The target is the bacterial flagellar basal-body rod protein FlgC.

Target sequence: MPRLSAFDISAMGLSAQRQRLDVVAENIANVNTTRTPDGGPYRRKQVVFETVLAGQGLPGAEPQGVLVSEVTTDPAPPKTVYEPGHPDADERGFVTLPNVNIVDEMVDLISATRSYEANVTALNATKGMLMKALEIGRR

Starting nanobody, numbered sequentially rather than by an antibody scheme: QLQLVESGGGLVQAGGSLRLSCTASGSSDAMGWFRQGPGKEREFVAVITRLGLLTYYVDSVKGRFTISRDNAKNTLYLQMNSLKSEDTAVYYCAAFELDDGILYEYWGKGTRVTVSS

Computed backbone of the complex, before any changes:
């Protein structure tokens, strides 16, 4: 893989954090979803990041960027609660809920938002320096 | 510490609308609404980020509820339209601050919403 520009690295980070935010959004939206089209409760999803290396396959390859390589299902067991009036309650009155902890999703949300804003700030700073350099070169 | 005061709760007929407000003593990384219905655990409703650029909802309220904030007034809103009886709950304003890997949570005392059929 050839060496990436600063713009490519920042854009890669923005794309990766946006995909992370989309997964968090899905988990949050489905925190109480007891029945999906596939049957059973919604299962928490998580992103897997992959580091992009400069000089991949050669000695001295260096981390240069990040991308989402896949979205997987969290294997943690689902939660159960006693709610006998629930349409999806079993014979004992227990409902199986998604393995989504809303507090943990808030941590992911805030972290991803901070990373997203940091990447936007880096792109804007690089863009500003290039515009100033071009302006100087024309004058 | 961050203090949160909710207002705007009340009795409303099904299909009606209500707007909740929450005044905060300062800013935070994210603010949201949670609710606790009769005999149920507190559940997530909606969250909005510090700048208001990103909003998230539980599926059951999408298209009916809108979260927003006015940063100049440190005030969080929840516009609730097309209300259903299952929306009957005590609504809690919450704020979240992530500092040095630790999530700090702040909660209001709640405002009651009753939706009659």
């Amino acid at each position: 893989m050839p060496r990436l520009s600063a713009f490519d690295i920042s854009a890669m980070g923005l794309s990766a954090q946006r995909q992370r935010l989309d997964v968090v959004a899905e988990n949050i939206a489905n925190v109480n979803t007891t029945r999906t089209p596939d049957g059973g409760p919604y299962r928490r999803k998580q992103v897997v990041f992959e580091t992009v290396l400069a000089g991949q396959g050669l000695p001295g390859a260096e981390p240069q960027g990040v991308l989402v390589s896949e979205v997987t299902t969290d294997p943690a067991p689902p939660k159960t609660v006693y709610e006998p009036g629930h349409p999806d309650a079993d014979e004992r009155g227990f409902v199986t809920l998604p393995n989504v902890n809303i507090v943990d999703e808030m941590v992911d949300l805030i972290s991803a938002t901070r990373s997203y804003e940091a990447n936007v700030t880096a792109l804007n700073a690089t863009k500003g320096m290039l515009m100033k350099a071009l302006e100087i070169g024309r004058r | 510490q961050l203090q949160l005061v909710e207002s705007g709760g009340g009795l409303v007929q099904a299909g009606g609308s209500l707007r909740l407000s929450c005044t905060a003593s300062g800013s935070s990384d994210a603010m949201g609404w949670f609710r606790q219905g009769p005999g149920k655990e507190r559940e997530f409703v909606a969250v909005i980020t510090r700048l208001g650029l990103l909003t998230y909802y539980v599926d059951s309220v999408k298209g009916r509820f809108t979260i927003s904030r006015d940063n100049a007034k440190n005030t969080l809103y929840l516009q609730m339209n097309s209300l259903k009886s299952e929306d009957t709950a005590v609504y809690y304003c919450a704020a979240f601050e992530l500092d040095d890997g630790i999530l700090y949570e702040y909660w209001g005392k709640g405002t009651r919403v009753t939706v009659s059929s």

The structures here are computed, so every effect on binding is a prediction rather than a measurement.

## D29M

The binder's D29 rests against target I110 and forms a salt bridge with R114, so what does D29M do? It is predicted to be severely damaging, and the nanobody can no longer be placed reliably. Methionine has no charge to pair with the arginine, which may explain the loss.

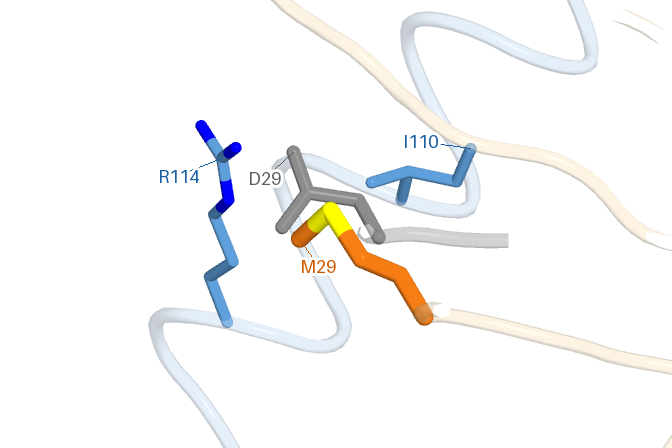
D29M beside target I110 and R114, with the old side chain gray, the new one orange and target residues blue. Dashes in these pictures mark polar contacts in a single prediction; the description keeps to bonds found in a majority of the models.

## I102T

What happens with I102T, at a binder isoleucine that has no consistent contact with FlgC? Predicted binding is essentially unchanged. Threonine finds no partner either, and the starting design remains the running best.

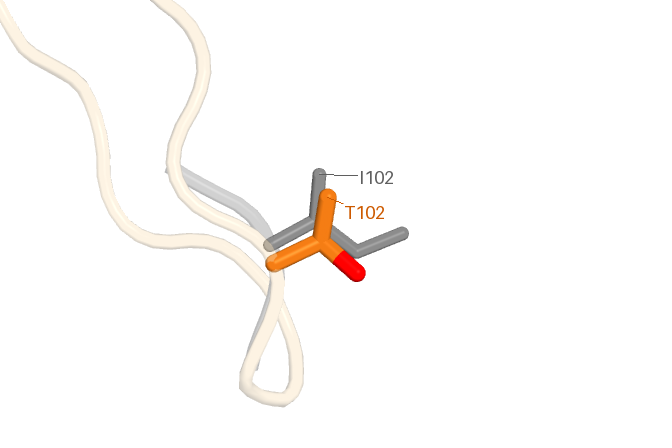
The binder's I102T, with no target residue near enough to draw.

## T55A

The binder's T55 also lacks a regular partner on the target, so how does T55A fare? This variant outperforms the starting design in silico and becomes the running best. Alanine makes no lasting contact either, so the contacts do not explain the gain.

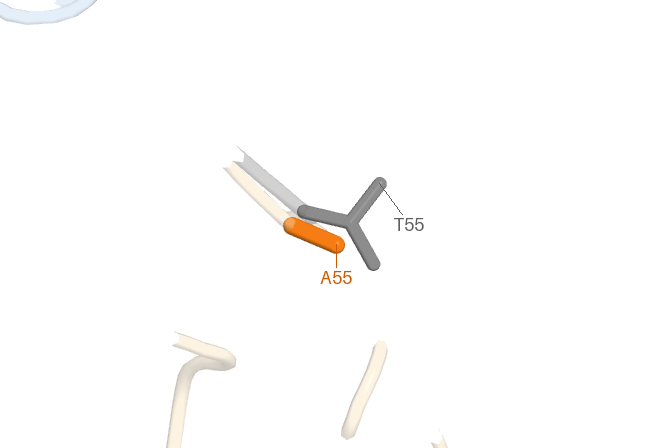
T55A, with no target residue close enough to show.

## L103G

What follows when L103G removes a binder side chain that lies against target V103 and V107? The variant is a far poorer predicted binder than the running best.

Glycine only grazes V107. Binder L98 and E105 pick up target S111 and V103, respectively, but binder Y56 leaves target I28, and D59 loses its backbone hydrogen bond to target A29. The leucine probably covers a hydrophobic patch and helps steady the whole pose.

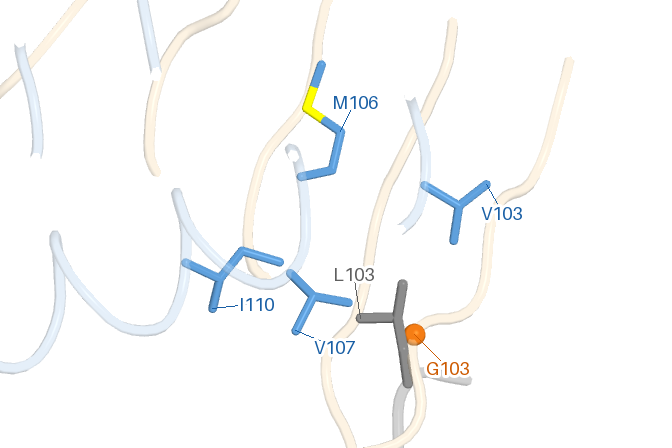
L103G with target V103, M106, V107 and I110.

## F96I

The ring of binder F96 presses on target M106, so what comes of F96I? The mutation is expected to hurt badly, and no convincing bound arrangement emerges. Isoleucine is hydrophobic too, which suggests that the ring's size or flat shape matters here.

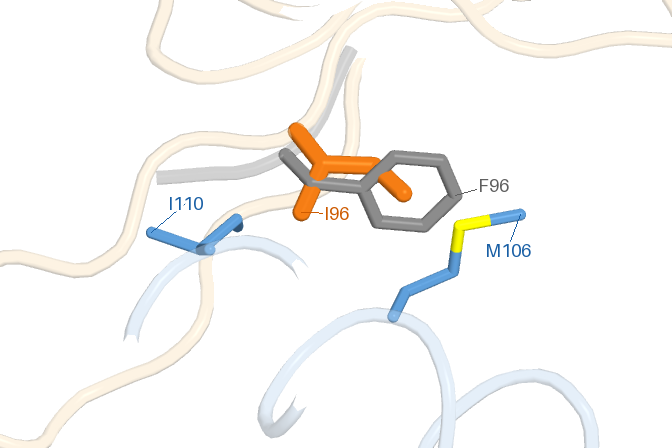
F96I near target M106 and I110.

## L98I

Binder L98 touches target V107 and I110, and its backbone forms a hydrogen bond with R114. How does its isomer do in L98I? It underperforms in silico. Isoleucine keeps those contacts, but binder T49 slips off target L109 and Y56 off target I28. Branching closer to the backbone may shift how the nanobody sits.

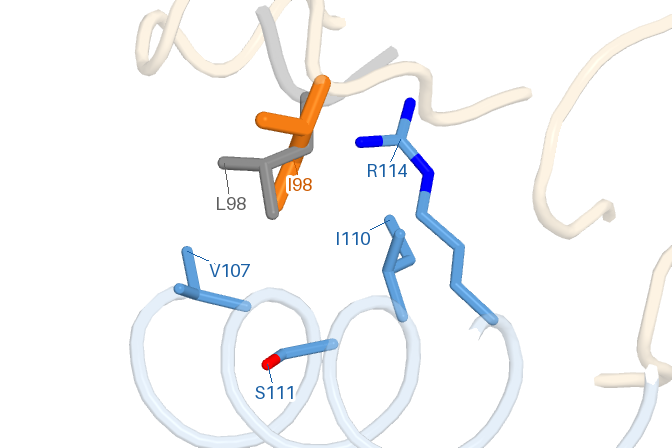
L98I among target V107, I110, S111 and R114.

## T49N

What does T49N do where the binder's threonine meets L109 and T113 on a target helix? The result is a poorer predicted binder. Asparagine keeps only T113, and binder V47 also loses L109, although binder R50 gains a salt bridge to target E117. Reduced cover of the hydrophobic L109 by both binder residues together may be the cost.

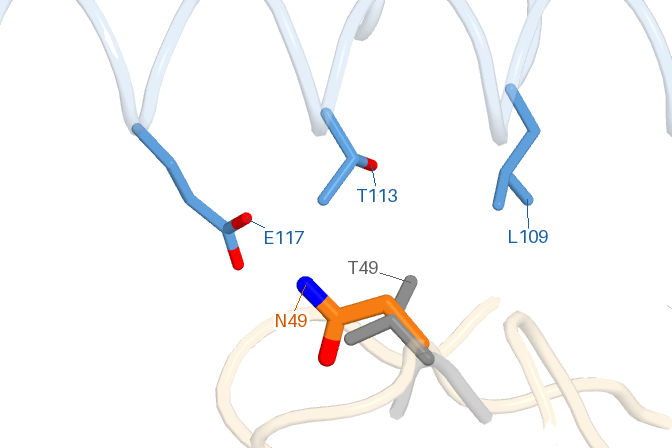
T49N with target L109, T113 and E117.

## G52L

Binder G52 has no side chain and no persistent target contact, so what does G52L bring? It is predicted to be advantageous, and it joins T55A in the running best.

The new leucine lies against target Y116, while binder L51 gains target R114 and binder L54 gives up target L21. Burying a nonpolar side chain against the tyrosine ring is a plausible source of the gain.

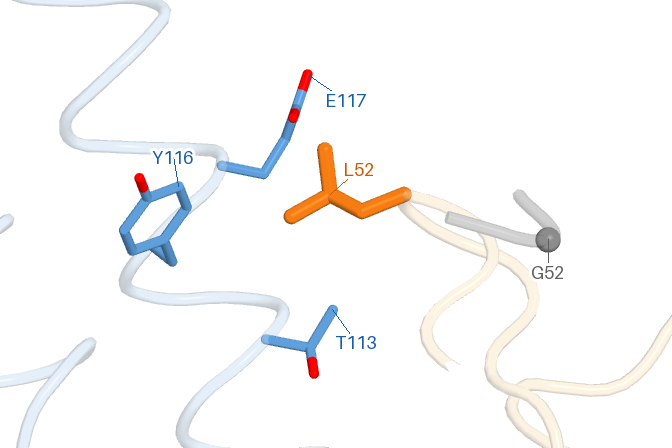
G52L near target T113, Y116 and E117, with the old binder overlaid on the new pose.

## A30W

The binder's small A30 sits against target I110, so what is the effect of A30W? The variant underperforms the running best by a wide margin in silico. The model yields no trustworthy pose, probably because tryptophan is too large for a space that suits a methyl group.

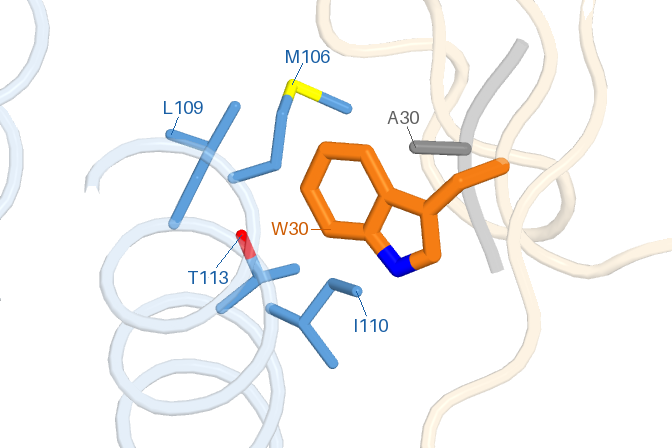
A30W with target M106, L109, I110 and T113.

## L51D

Binder L51 now leans on target R114, so how does a negative charge fare in L51D? It is predicted to be tolerated, and the running best keeps its leucine. Aspartate sits against target E117, a like charge, while binder L54 regains target L21. Any repulsion seems small or offset.

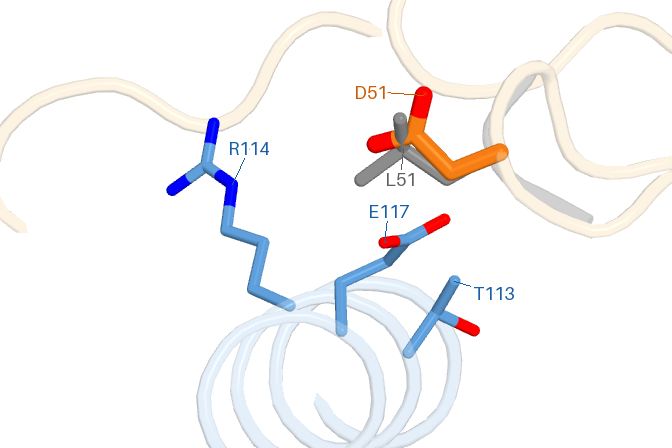
L51D beside target T113, R114 and E117.

## T49D

In the running best, binder T49 touches only target L109, so what does T49D change? Predicted binding stays about level, and the mutation is not kept. Aspartate contacts target T113 instead, as asparagine did, but this time binder V47 holds on to L109. That may explain the milder outcome, though G52L has also arrived in between.

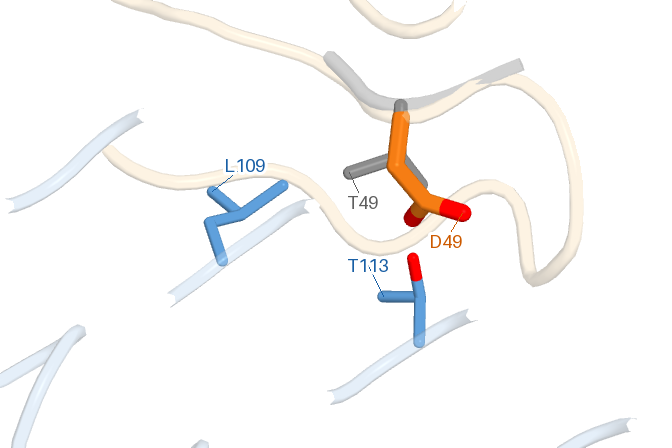
T49D with target L109 and T113.

## L103K

What if L103K puts a positive charge where the binder's leucine covers target V103 and V107? This is expected to hurt. Lysine reaches both valines and adds a salt bridge to target D104, and binder L54 regains target L21. The ion pair apparently does not repay the cost of bringing a charge to a nonpolar patch.

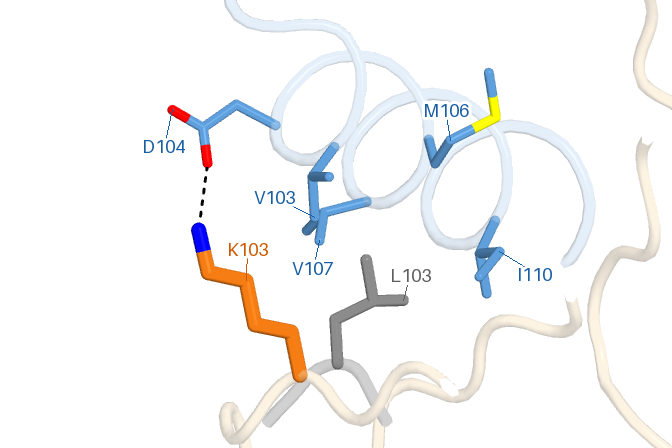
L103K among target V103, D104, M106, V107 and I110.

## L103W

How does L103W fare, with an aromatic ring replacing the same leucine over target V103 and V107? It roughly matches the running best in silico, so leucine stays. Tryptophan spreads across both valines and onto target M106 and I110, and binder L54 again meets target L21. The site seems to need hydrophobic bulk, with little reward for more than leucine supplies.

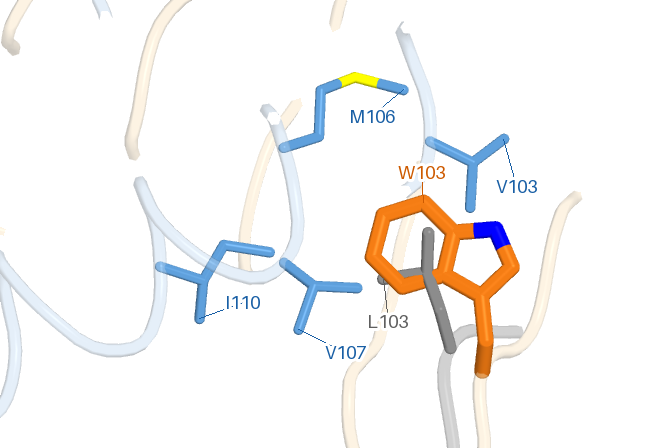
L103W with target V103, M106, V107 and I110.

## R50G

Binder R50 has no stable partner on FlgC, so what does trimming it in R50G do? The predicted effect is neutral, and the mutation is left behind. Glycine has no partner either, although binder L51 picks up target E117. The arginine appears dispensable.

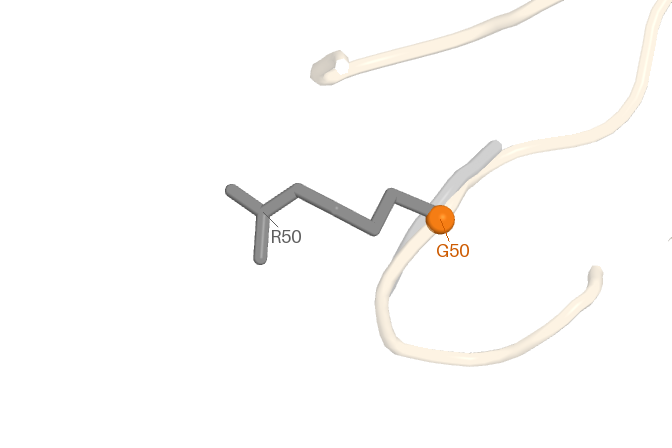
R50G, with no target residue within drawing range.

## L51E

What about L51E, a longer acid in place of the binder leucine that touches target R114? It is predicted to be tolerated, without displacing the running best. Glutamate lies against the like-charged target E117, and binder K40 gains a salt bridge to target E83. Together with L51D, this suggests a permissive position.

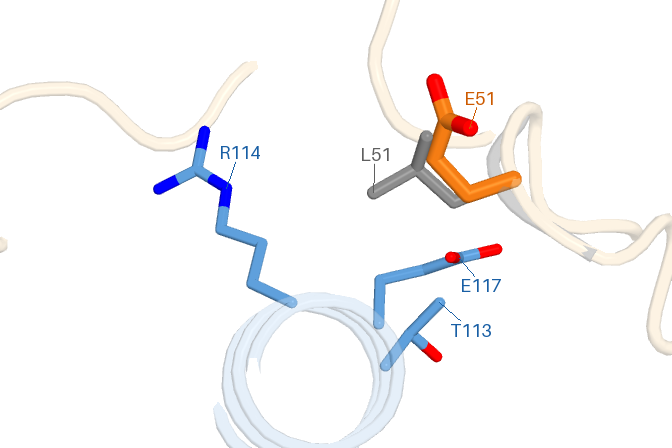
L51E near target T113, R114 and E117.

## D99E

Binder D99 makes no sustained target contact, so what does lengthening it through D99E do? The variant is neither a better nor a poorer predicted binder, and it is not kept. Binder L51 gains target E117, but the new glutamate retains the old charge and stays unpaired, which probably explains the indifference.

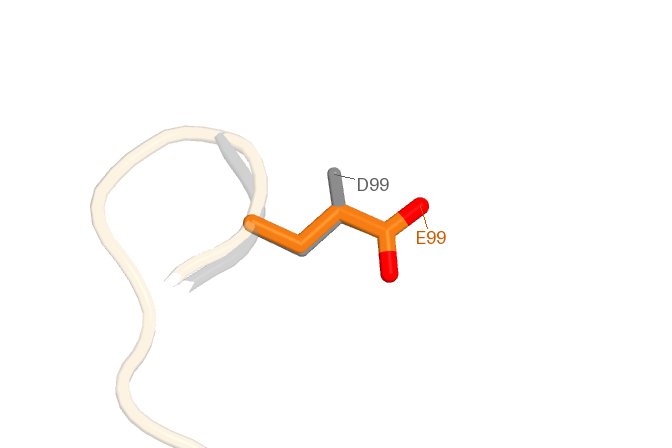
D99E, with no target residue close enough to appear.

## V47E

Binder V47 nestles against target M106 and L109, so how does V47E turn out? It is predicted to be damaging. Glutamate keeps both neighbors, and binder L54 recovers target L21. The likely penalty is stripping water from a carboxylate among nonpolar side chains that cannot balance its charge.

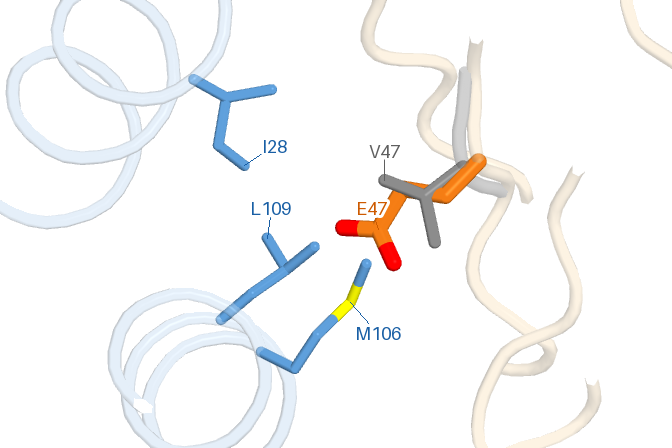
V47E with target I28, M106 and L109.

## Y56T

What happens when Y56T shrinks the binder tyrosine that spans target A25, I28 and L109? The variant performs about as well in silico, leaving the running best unchanged.

Threonine keeps A25 and I28 but not L109. Binder L51 and L54 gain target T113 and L21, respectively, while binder F34 and L103 lose target I102 and V103. These shifts may roughly cancel.

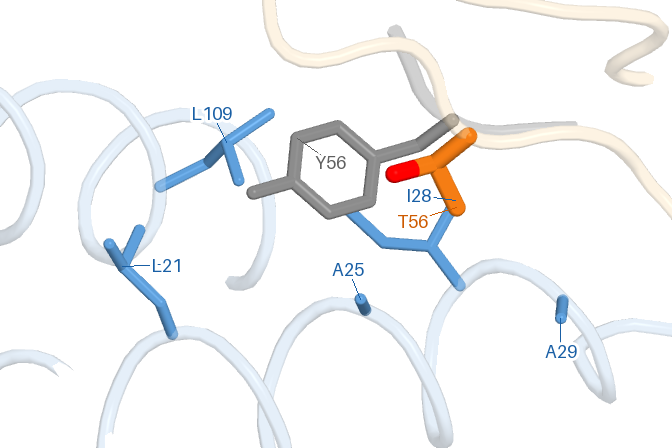
Y56T among target L21, A25, I28, A29 and L109.

## What FlgC wants from a binder

The overall best design carries T55A and G52L. It is a far better predicted binder than the start, and its interface is modeled with confidence.

Final sequence: QLQLVESGGGLVQAGGSLRLSCTASGSSDAMGWFRQGPGKEREFVAVITRLLLLAYYVDSVKGRFTISRDNAKNTLYLQMNSLKSEDTAVYYCAAFELDDGILYEYWGKGTRVTVSS

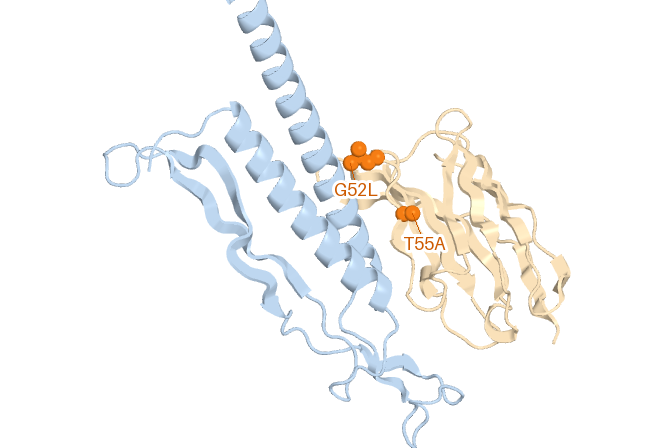
The final complex, with the target pale blue, the binder pale orange and side chains that differ from the start as orange spheres.

The predictions favor nonpolar cover for the target's helical stripe of I102, V103, M106, V107, L109 and I110. On the binder, that means a small residue at 30, an uncharged one such as valine at 47, phenylalanine over isoleucine at 96, leucine over isoleucine at 98, and a large hydrophobe at 103. Binder F34 and F44 also line this surface, but are untested.

Around that core, the models favor an acid at binder position 29 to pair with target R114, leucine at 52 to reach target Y116, and alanine at 55 for reasons the contacts leave open. Hydrogen bonds from binder E43 to target N32, and between the backbones of binder D59 and target A29, add polar contacts whose value is untested. Binder positions 50, 51, 56, 99 and 102 accept the substitutions tried, while 49 gives mixed results.

The changes to avoid, by these predictions, are crowding binder position 30, removing the acid at 29, shrinking or reshaping the core side chains, and placing charges on the hydrophobic stripe, even where a new salt bridge forms.